The target is a TIGR01244 family phosphatase from Hyphomicrobiales: MDLKPLDDRVSVSGQVAPGEIGEIARRGFTTLICNRPDGEAPGQPRFEEIAEQAREAGMEAVFLPVTGATLGPAAARQFADAIGRSDGPVLAYCRTGTRSTALWTLSRLMEGDPKDRLRESTARAGYDMSGLLDNA

The starting binder is a nanobody, numbered sequentially along its chain: ELQLVESGGGLVQAGGSLTVSCAASGRASPIYLMGWSRQAPGKERELVAGIYFIGETEYADTVKGRFTISRDNAKNTLYLQMNSLKPEDTAMYYCAAKTFDISNIYSTYWGQGTQVTVSG

Here is the predicted structure of the unmutated complex.
Amino acid sequence: MDLKPLDDRVSVSGQVAPGEIGEIARRGFTTLICNRPDGEAPGQPRFEEIAEQAREAGMEAVFLPVTGATLGPAAARQFADAIGRSDGPVLAYCRTGTRSTALWTLSRLMEGDPKDRLRESTARAGYDMSGLLDNA
Amino acid sequence: ELQLVESGGGLVQAGGSLTVSCAASGRASPIYLMGWSRQAPGKERELVAGIYFIGETEYADTVKGRFTISRDNAKNTLYLQMNSLKPEDTAMYYCAAKTFDISNIYSTYWGQGTQVTVSG
């Protein structure tokens, strides 16, 4: 399980397995956000299975699926709202973490965060957001 | 404003290869999607390939396996590698970019186009 912090509240990762939920909860996460649509790959855990395990471990589970086509300001706003409602640290995941990182990046841009700071944070986490950040 | 300038078009034999490029310059809202569309005489403009800002790509069925879209962020340049060209690929190829802002307003920018002609 390879969790990448983006800031003090939000971390991202690739696909979460049901068996990893207990450890995620033990690390102090209170909200799990799924940005991956069901059915993208054979053997992919369904969101409802993940959500059931999350709730049993005392976490809130939020389904906010996106694709390249639907990832935009509206989805970023919903992503920010979910983070704002969380009682504690948030883990967001998709297939590789890239879509979740893009949602975070766009949400922070919409809040006015400096682009250089966002570029540094996402690069440190191992995600290249230059396509979003370099054209402004 | 964002400006898009295509280059690399030309005449090529069927079965050949060609790369077209699109240089983007100027200031704009974040680019959400860049892509290539084409228009043959007497036909409507059709999407050929696109690349979203997260790197996800899509292709028209008619070009899958033959065309590859890519982006060089350092040079702010979009590429379309076209292999195994057919006469039906003959068209004016347009670069496009879609941007958005925090008000959820999308804008679309187009280049002037570059002609690709496939003979044989």

All structures and binding outcomes described here were computed rather than measured.

The first variant, F53Y, was predicted to bind worse than the starting design, which remained the parent. Phe53, in the binder's CDR2, had rested against target residues Leu71, Ala102 and Leu132, whereas the tyrosine variant could not be placed reliably on the target. The added hydroxyl was probably costly to bury among these nonpolar side chains.

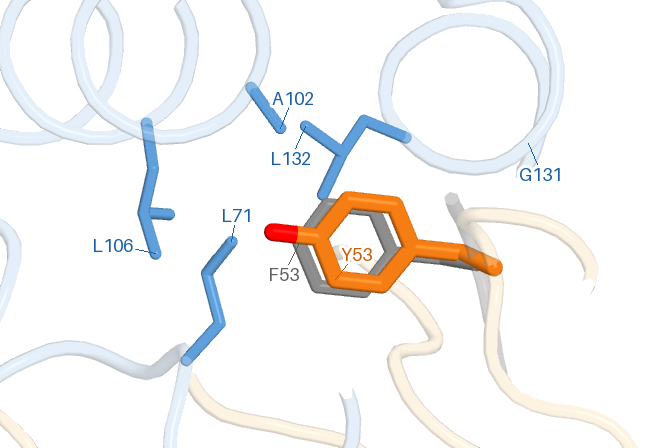
F53Y beside target Leu71, Ala102, Leu106, Gly131 and Leu132, with the old side chain gray, the new one orange and target residues blue. Each close-up shows one of several predicted models, with close polar atoms joined by dashes; the text goes by what most predictions agree on, which may be fewer bonds.

E56H, also in CDR2, was predicted to be harmful. The parent's Glu56 formed a hydrogen bond to the backbone of target Gly68, and with histidine no dependable binding arrangement emerged. An imidazole ring may have been unable to reproduce the reach and geometry of the carboxylate.

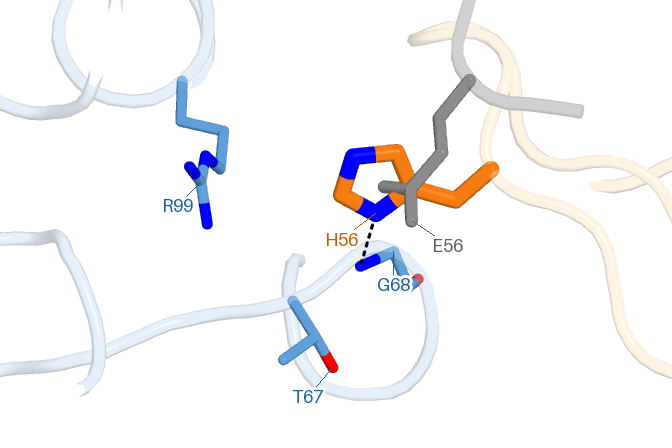
E56H with target Thr67, Gly68 and Arg99.

In CDR1, I31V was predicted to be harmless, though it brought no gain and was not retained. Ile31 lay against target Asn135, while the shorter valine only grazed target Gly131. The extra carbon of isoleucine apparently contributed little in this parent.

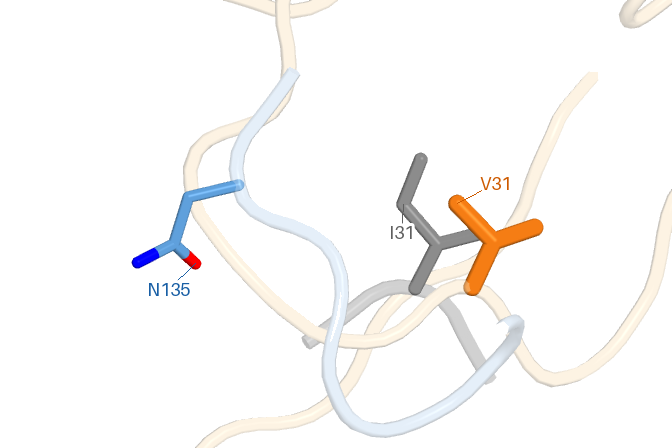
I31V next to target Asn135.

Predicted binding was worse with P30E, one position earlier in the loop. Pro30 had contacted target Leu132, and the glutamate variant had no well-defined position on the target. Exchanging a rigid, nonpolar ring for a flexible acid could have both loosened CDR1 and brought a charge against a hydrophobic surface.

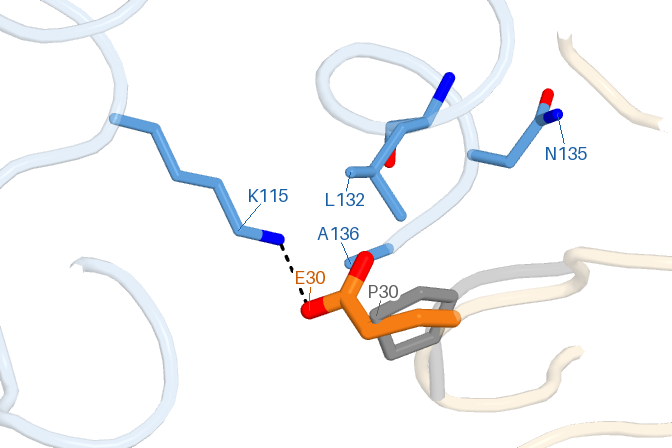
P30E with target Lys115, Leu132, Asn135 and Ala136.

The CDR2 variant I54E was predicted to bind worse. Ile54 had nestled against target Gly68, Leu71 and Arg99, but glutamate gave no convincing complex. Although the arginine might suggest an opportunity for a salt bridge, the result implied that nonpolar packing mattered more here than complementary charge.

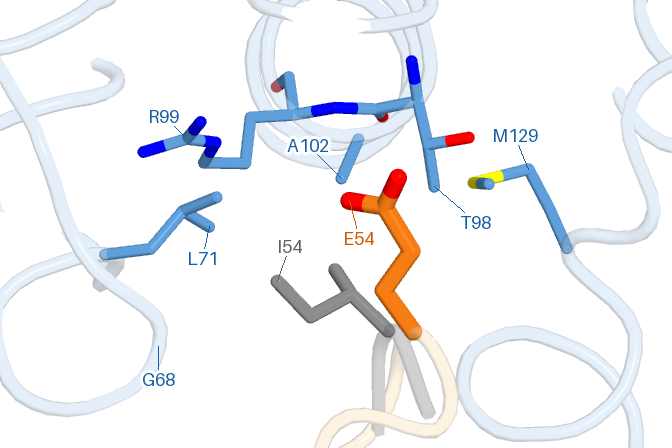
I54E overlaid on the parent's pose, with target Gly68, Leu71, Thr98, Arg99, Ala102 and Met129.

Y106M, in CDR3, left predicted binding about the same, and the parent was kept. The binder's Tyr106 only brushed target Gly72 and Pro73, and methionine made no persistent contact. At so marginal a contact, there was probably little to lose by removing the ring.

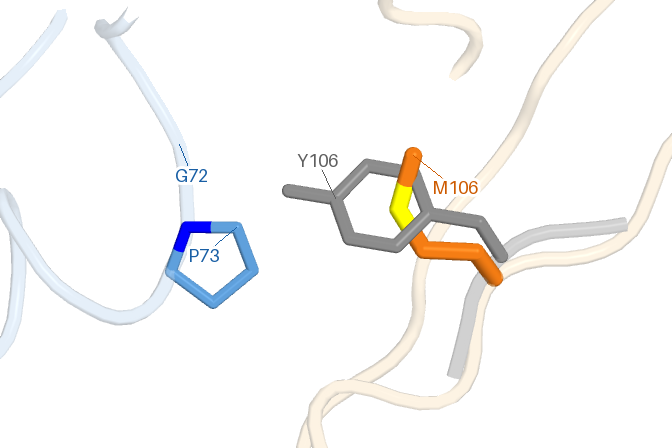
Y106M near target Gly72 and Pro73.

The CDR1 substitution S29G was predicted to be helpful, and this variant became the parent. Ser29 had scarcely reached target Asn135, whereas Gly29 formed a hydrogen bond with it, backbone to backbone. The backbones of binder Gly26 and Ala28 also gained hydrogen bonds to Asn135. Glycine allows conformations that other residues disfavor, which may have let the loop settle along the target. The gain came even though binder Arg27 now approached the similarly charged target Lys115, and binder Asn104 lost its packing against target Pro73.

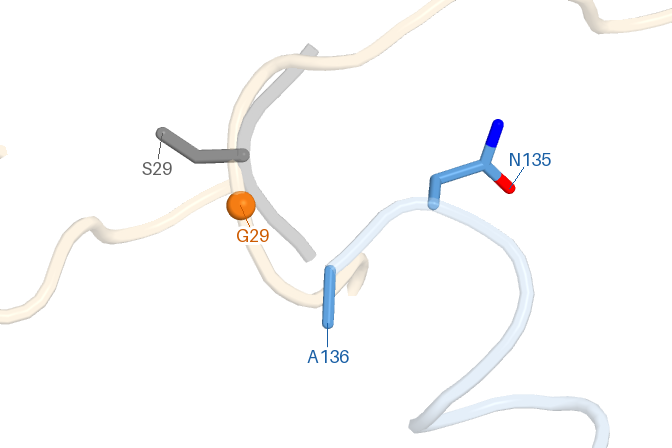
S29G beside target Asn135 and Ala136.

With N104G in CDR3, the nanobody was predicted to bind better, and the substitution was carried forward. Asn104 had been hydrogen bonded to target Arg77. Gly104 made only glancing contact with target Pro73 and Arg77, but the backbone of neighboring Ser103 now bonded to the arginine. Removing a side chain seemed again to have helped the main chain engage the target.

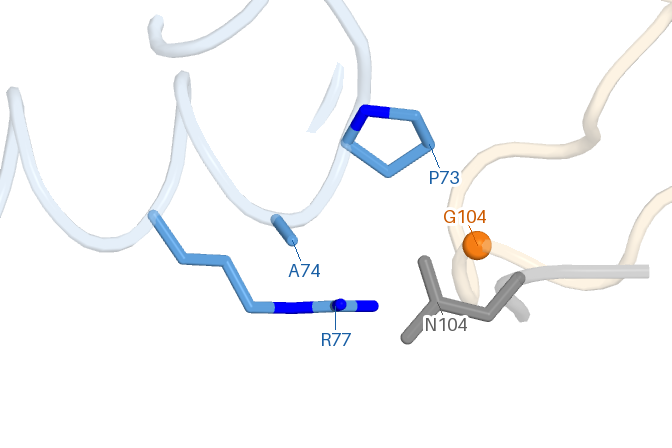
N104G with target Pro73, Ala74 and Arg77.

G26R, in CDR1, was predicted to bind far worse than this parent. The backbone hydrogen bond from Gly26 to target Asn135 gave way to a bond from Arg26 to the backbone of target Asp134. Binder Ala28 also lost its bond to Asn135, and binder Pro30 its contact with target Leu106. Neither a bond from binder Tyr32 to the backbone of target Ala69 nor the separation of binder Arg27 from target Lys115 compensated. Arginine probably pulled the loop out of its close fit.

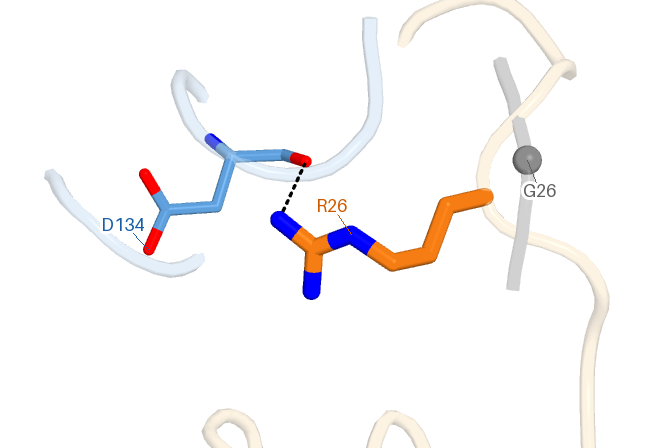
G26R next to target Asp134.

The variant G29L was also predicted to bind much worse. Leucine only skimmed target Asn135, losing the backbone hydrogen bond that Gly29 had made. The bond from binder Gly26 to Asn135 disappeared too, as did the packing of binder Pro30 against target Leu106. Since both serine and leucine fared worse than glycine, position 29 appeared to work best without a side chain.

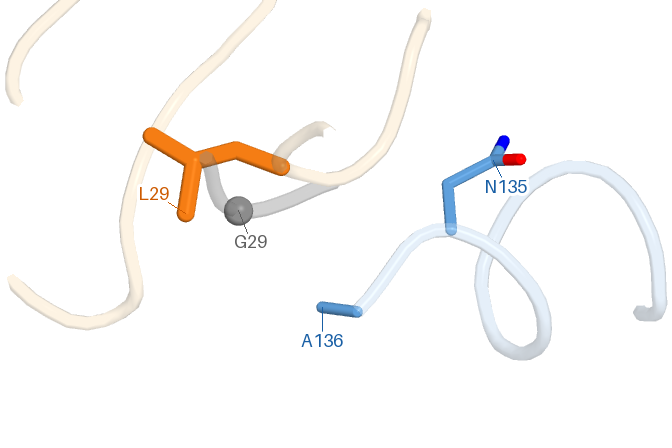
G29L with target Asn135 and Ala136.

Y32I, in CDR1, was predicted to bind far better and became the new parent. Tyr32 had bonded to the backbone of target Ala69 in the starting design, but by now had no lasting target contact. Ile32 lightly touched target Leu71 and Leu132. Elsewhere, binder Phe100 gained packing against target Met110, while binder Pro30 lost contact with target Ala136. A compact aliphatic residue may have suited the nearby leucines better than a bulky phenol, although these modest contact changes did not fully explain so large a gain.

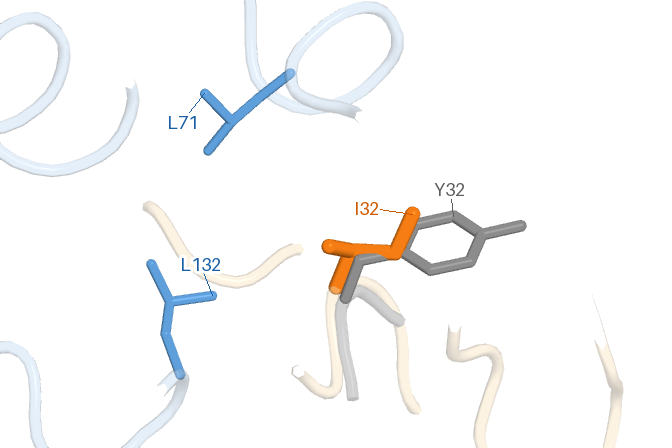
Y32I beside target Leu71 and Leu132.

The CDR3 substitution I105T was predicted to be neutral and was not adopted. Neither isoleucine nor threonine consistently touched the target, which probably explained the tolerance for a more polar residue. A new contact between binder Arg27 and target Asn135 brought no evident benefit.

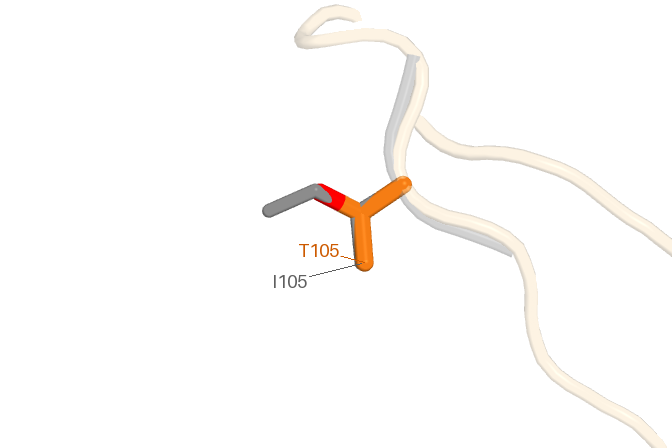
I105T, with no target residue close enough to be drawn.

D101I, in the same loop, was predicted to be harmful. Neither Asp101 nor Ile101 held a contact with the target, and binder Pro30 and Glu56 actually gained packing against target Ala136 and Thr67, respectively. The contacts therefore did not explain the result. One possibility is that aspartate helped maintain the shape of CDR3.

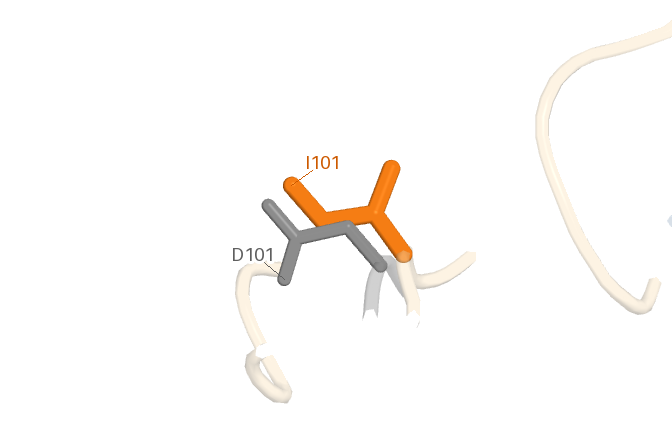
D101I, with no target residue near enough to show.

The nanobody was predicted to bind far worse with F53L in CDR2. In this parent, Phe53 spanned target Ala102, Met129, Gly131 and Leu132. Leucine kept only the Leu132 contact, and new packing of binder Pro30 against target Ala136 did not make up the difference. Taken with F53Y, this suggested that the site needed a side chain both broad and wholly nonpolar.

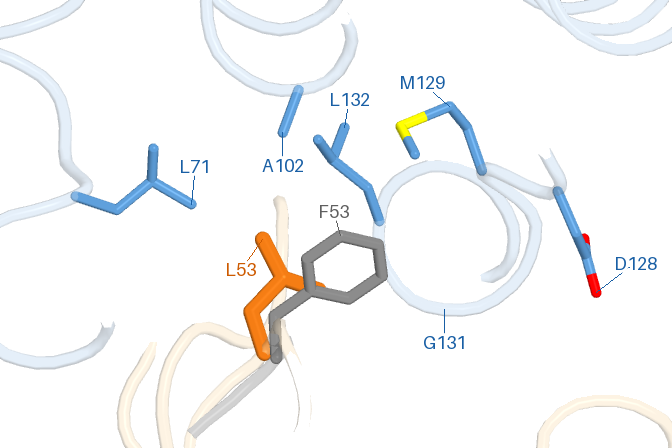
F53L among target Leu71, Ala102, Asp128, Met129, Gly131 and Leu132.

S103Y, in CDR3, made little difference to predicted binding, so the parent stood. The backbone hydrogen bond from Ser103 to target Arg77 was reduced to a faint contact from Tyr103, while binder Glu56 gained packing against target Thr67. Either these changes offset each other, or that hydrogen bond mattered less than N104G had suggested.

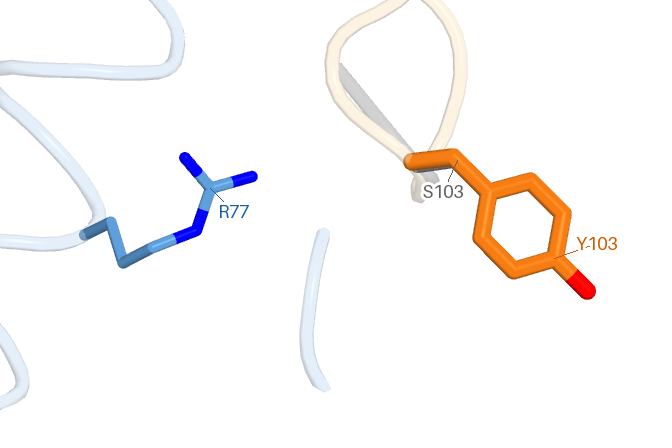
S103Y next to target Arg77.

In CDR1, P30I was predicted to be very harmful. Isoleucine lay against target Leu106, Leu109 and Leu132 just as proline had, and binder Gly29 even gained a backbone hydrogen bond with target Ala136, so the contacts offered no explanation. Because both a charged and a hydrophobic replacement had fared poorly, proline's restraint on the backbone may have been what mattered.

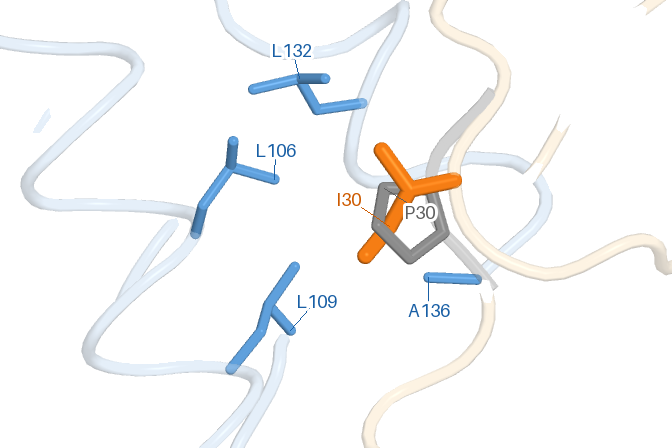
P30I with target Leu106, Leu109, Leu132 and Ala136.

The best design overall combined S29G, Y32I and N104G, and was predicted to bind far better than the starting nanobody, with a confidently modelled interface. Its sequence was: ELQLVESGGGLVQAGGSLTVSCAASGRAGPIILMGWSRQAPGKERELVAGIYFIGETEYADTVKGRFTISRDNAKNTLYLQMNSLKPEDTAMYYCAAKTFDISGIYSTYWGQGTQVTVSG

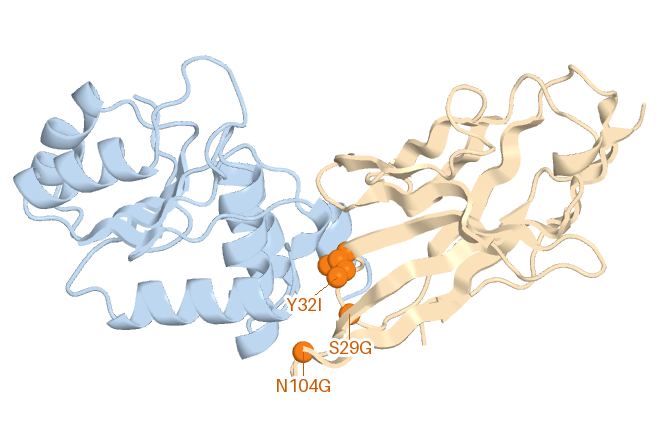
The whole final complex, with the target pale blue, the binder pale orange and the side chains that differ from the start as orange spheres.

Against this target, the predictions favored nonpolar packing bordered by backbone hydrogen bonds. The packing called for phenylalanine at binder position 53, against target Ala102, Met129, Gly131 and Leu132; proline at 30, against target Leu106, Leu109 and Leu132; and isoleucine at 54, against target Gly68 and Arg99. Isoleucine was much preferred to tyrosine at 32. Binder Tyr52 covered target Gly68 and Ala69, and binder Phe100 and Ile102 met target Met110, although these positions were never varied.

For the polar contacts, the predictions favored glycine at binder positions 26 and 29, where the CDR1 backbone bonded to target Asn135, glycine at 104 near target Arg77, and glutamate at 56 to reach the backbone of target Gly68. Binder positions 31, 103, 105 and 106 tolerated the substitutions tried. The changes to avoid in the binder were an acid at 30 or 54, a hydroxyl or a smaller side chain at 53, bulk at 26 or 29, histidine at 56, and isoleucine in place of Pro30 or Asp101, even where the contacts appeared to survive.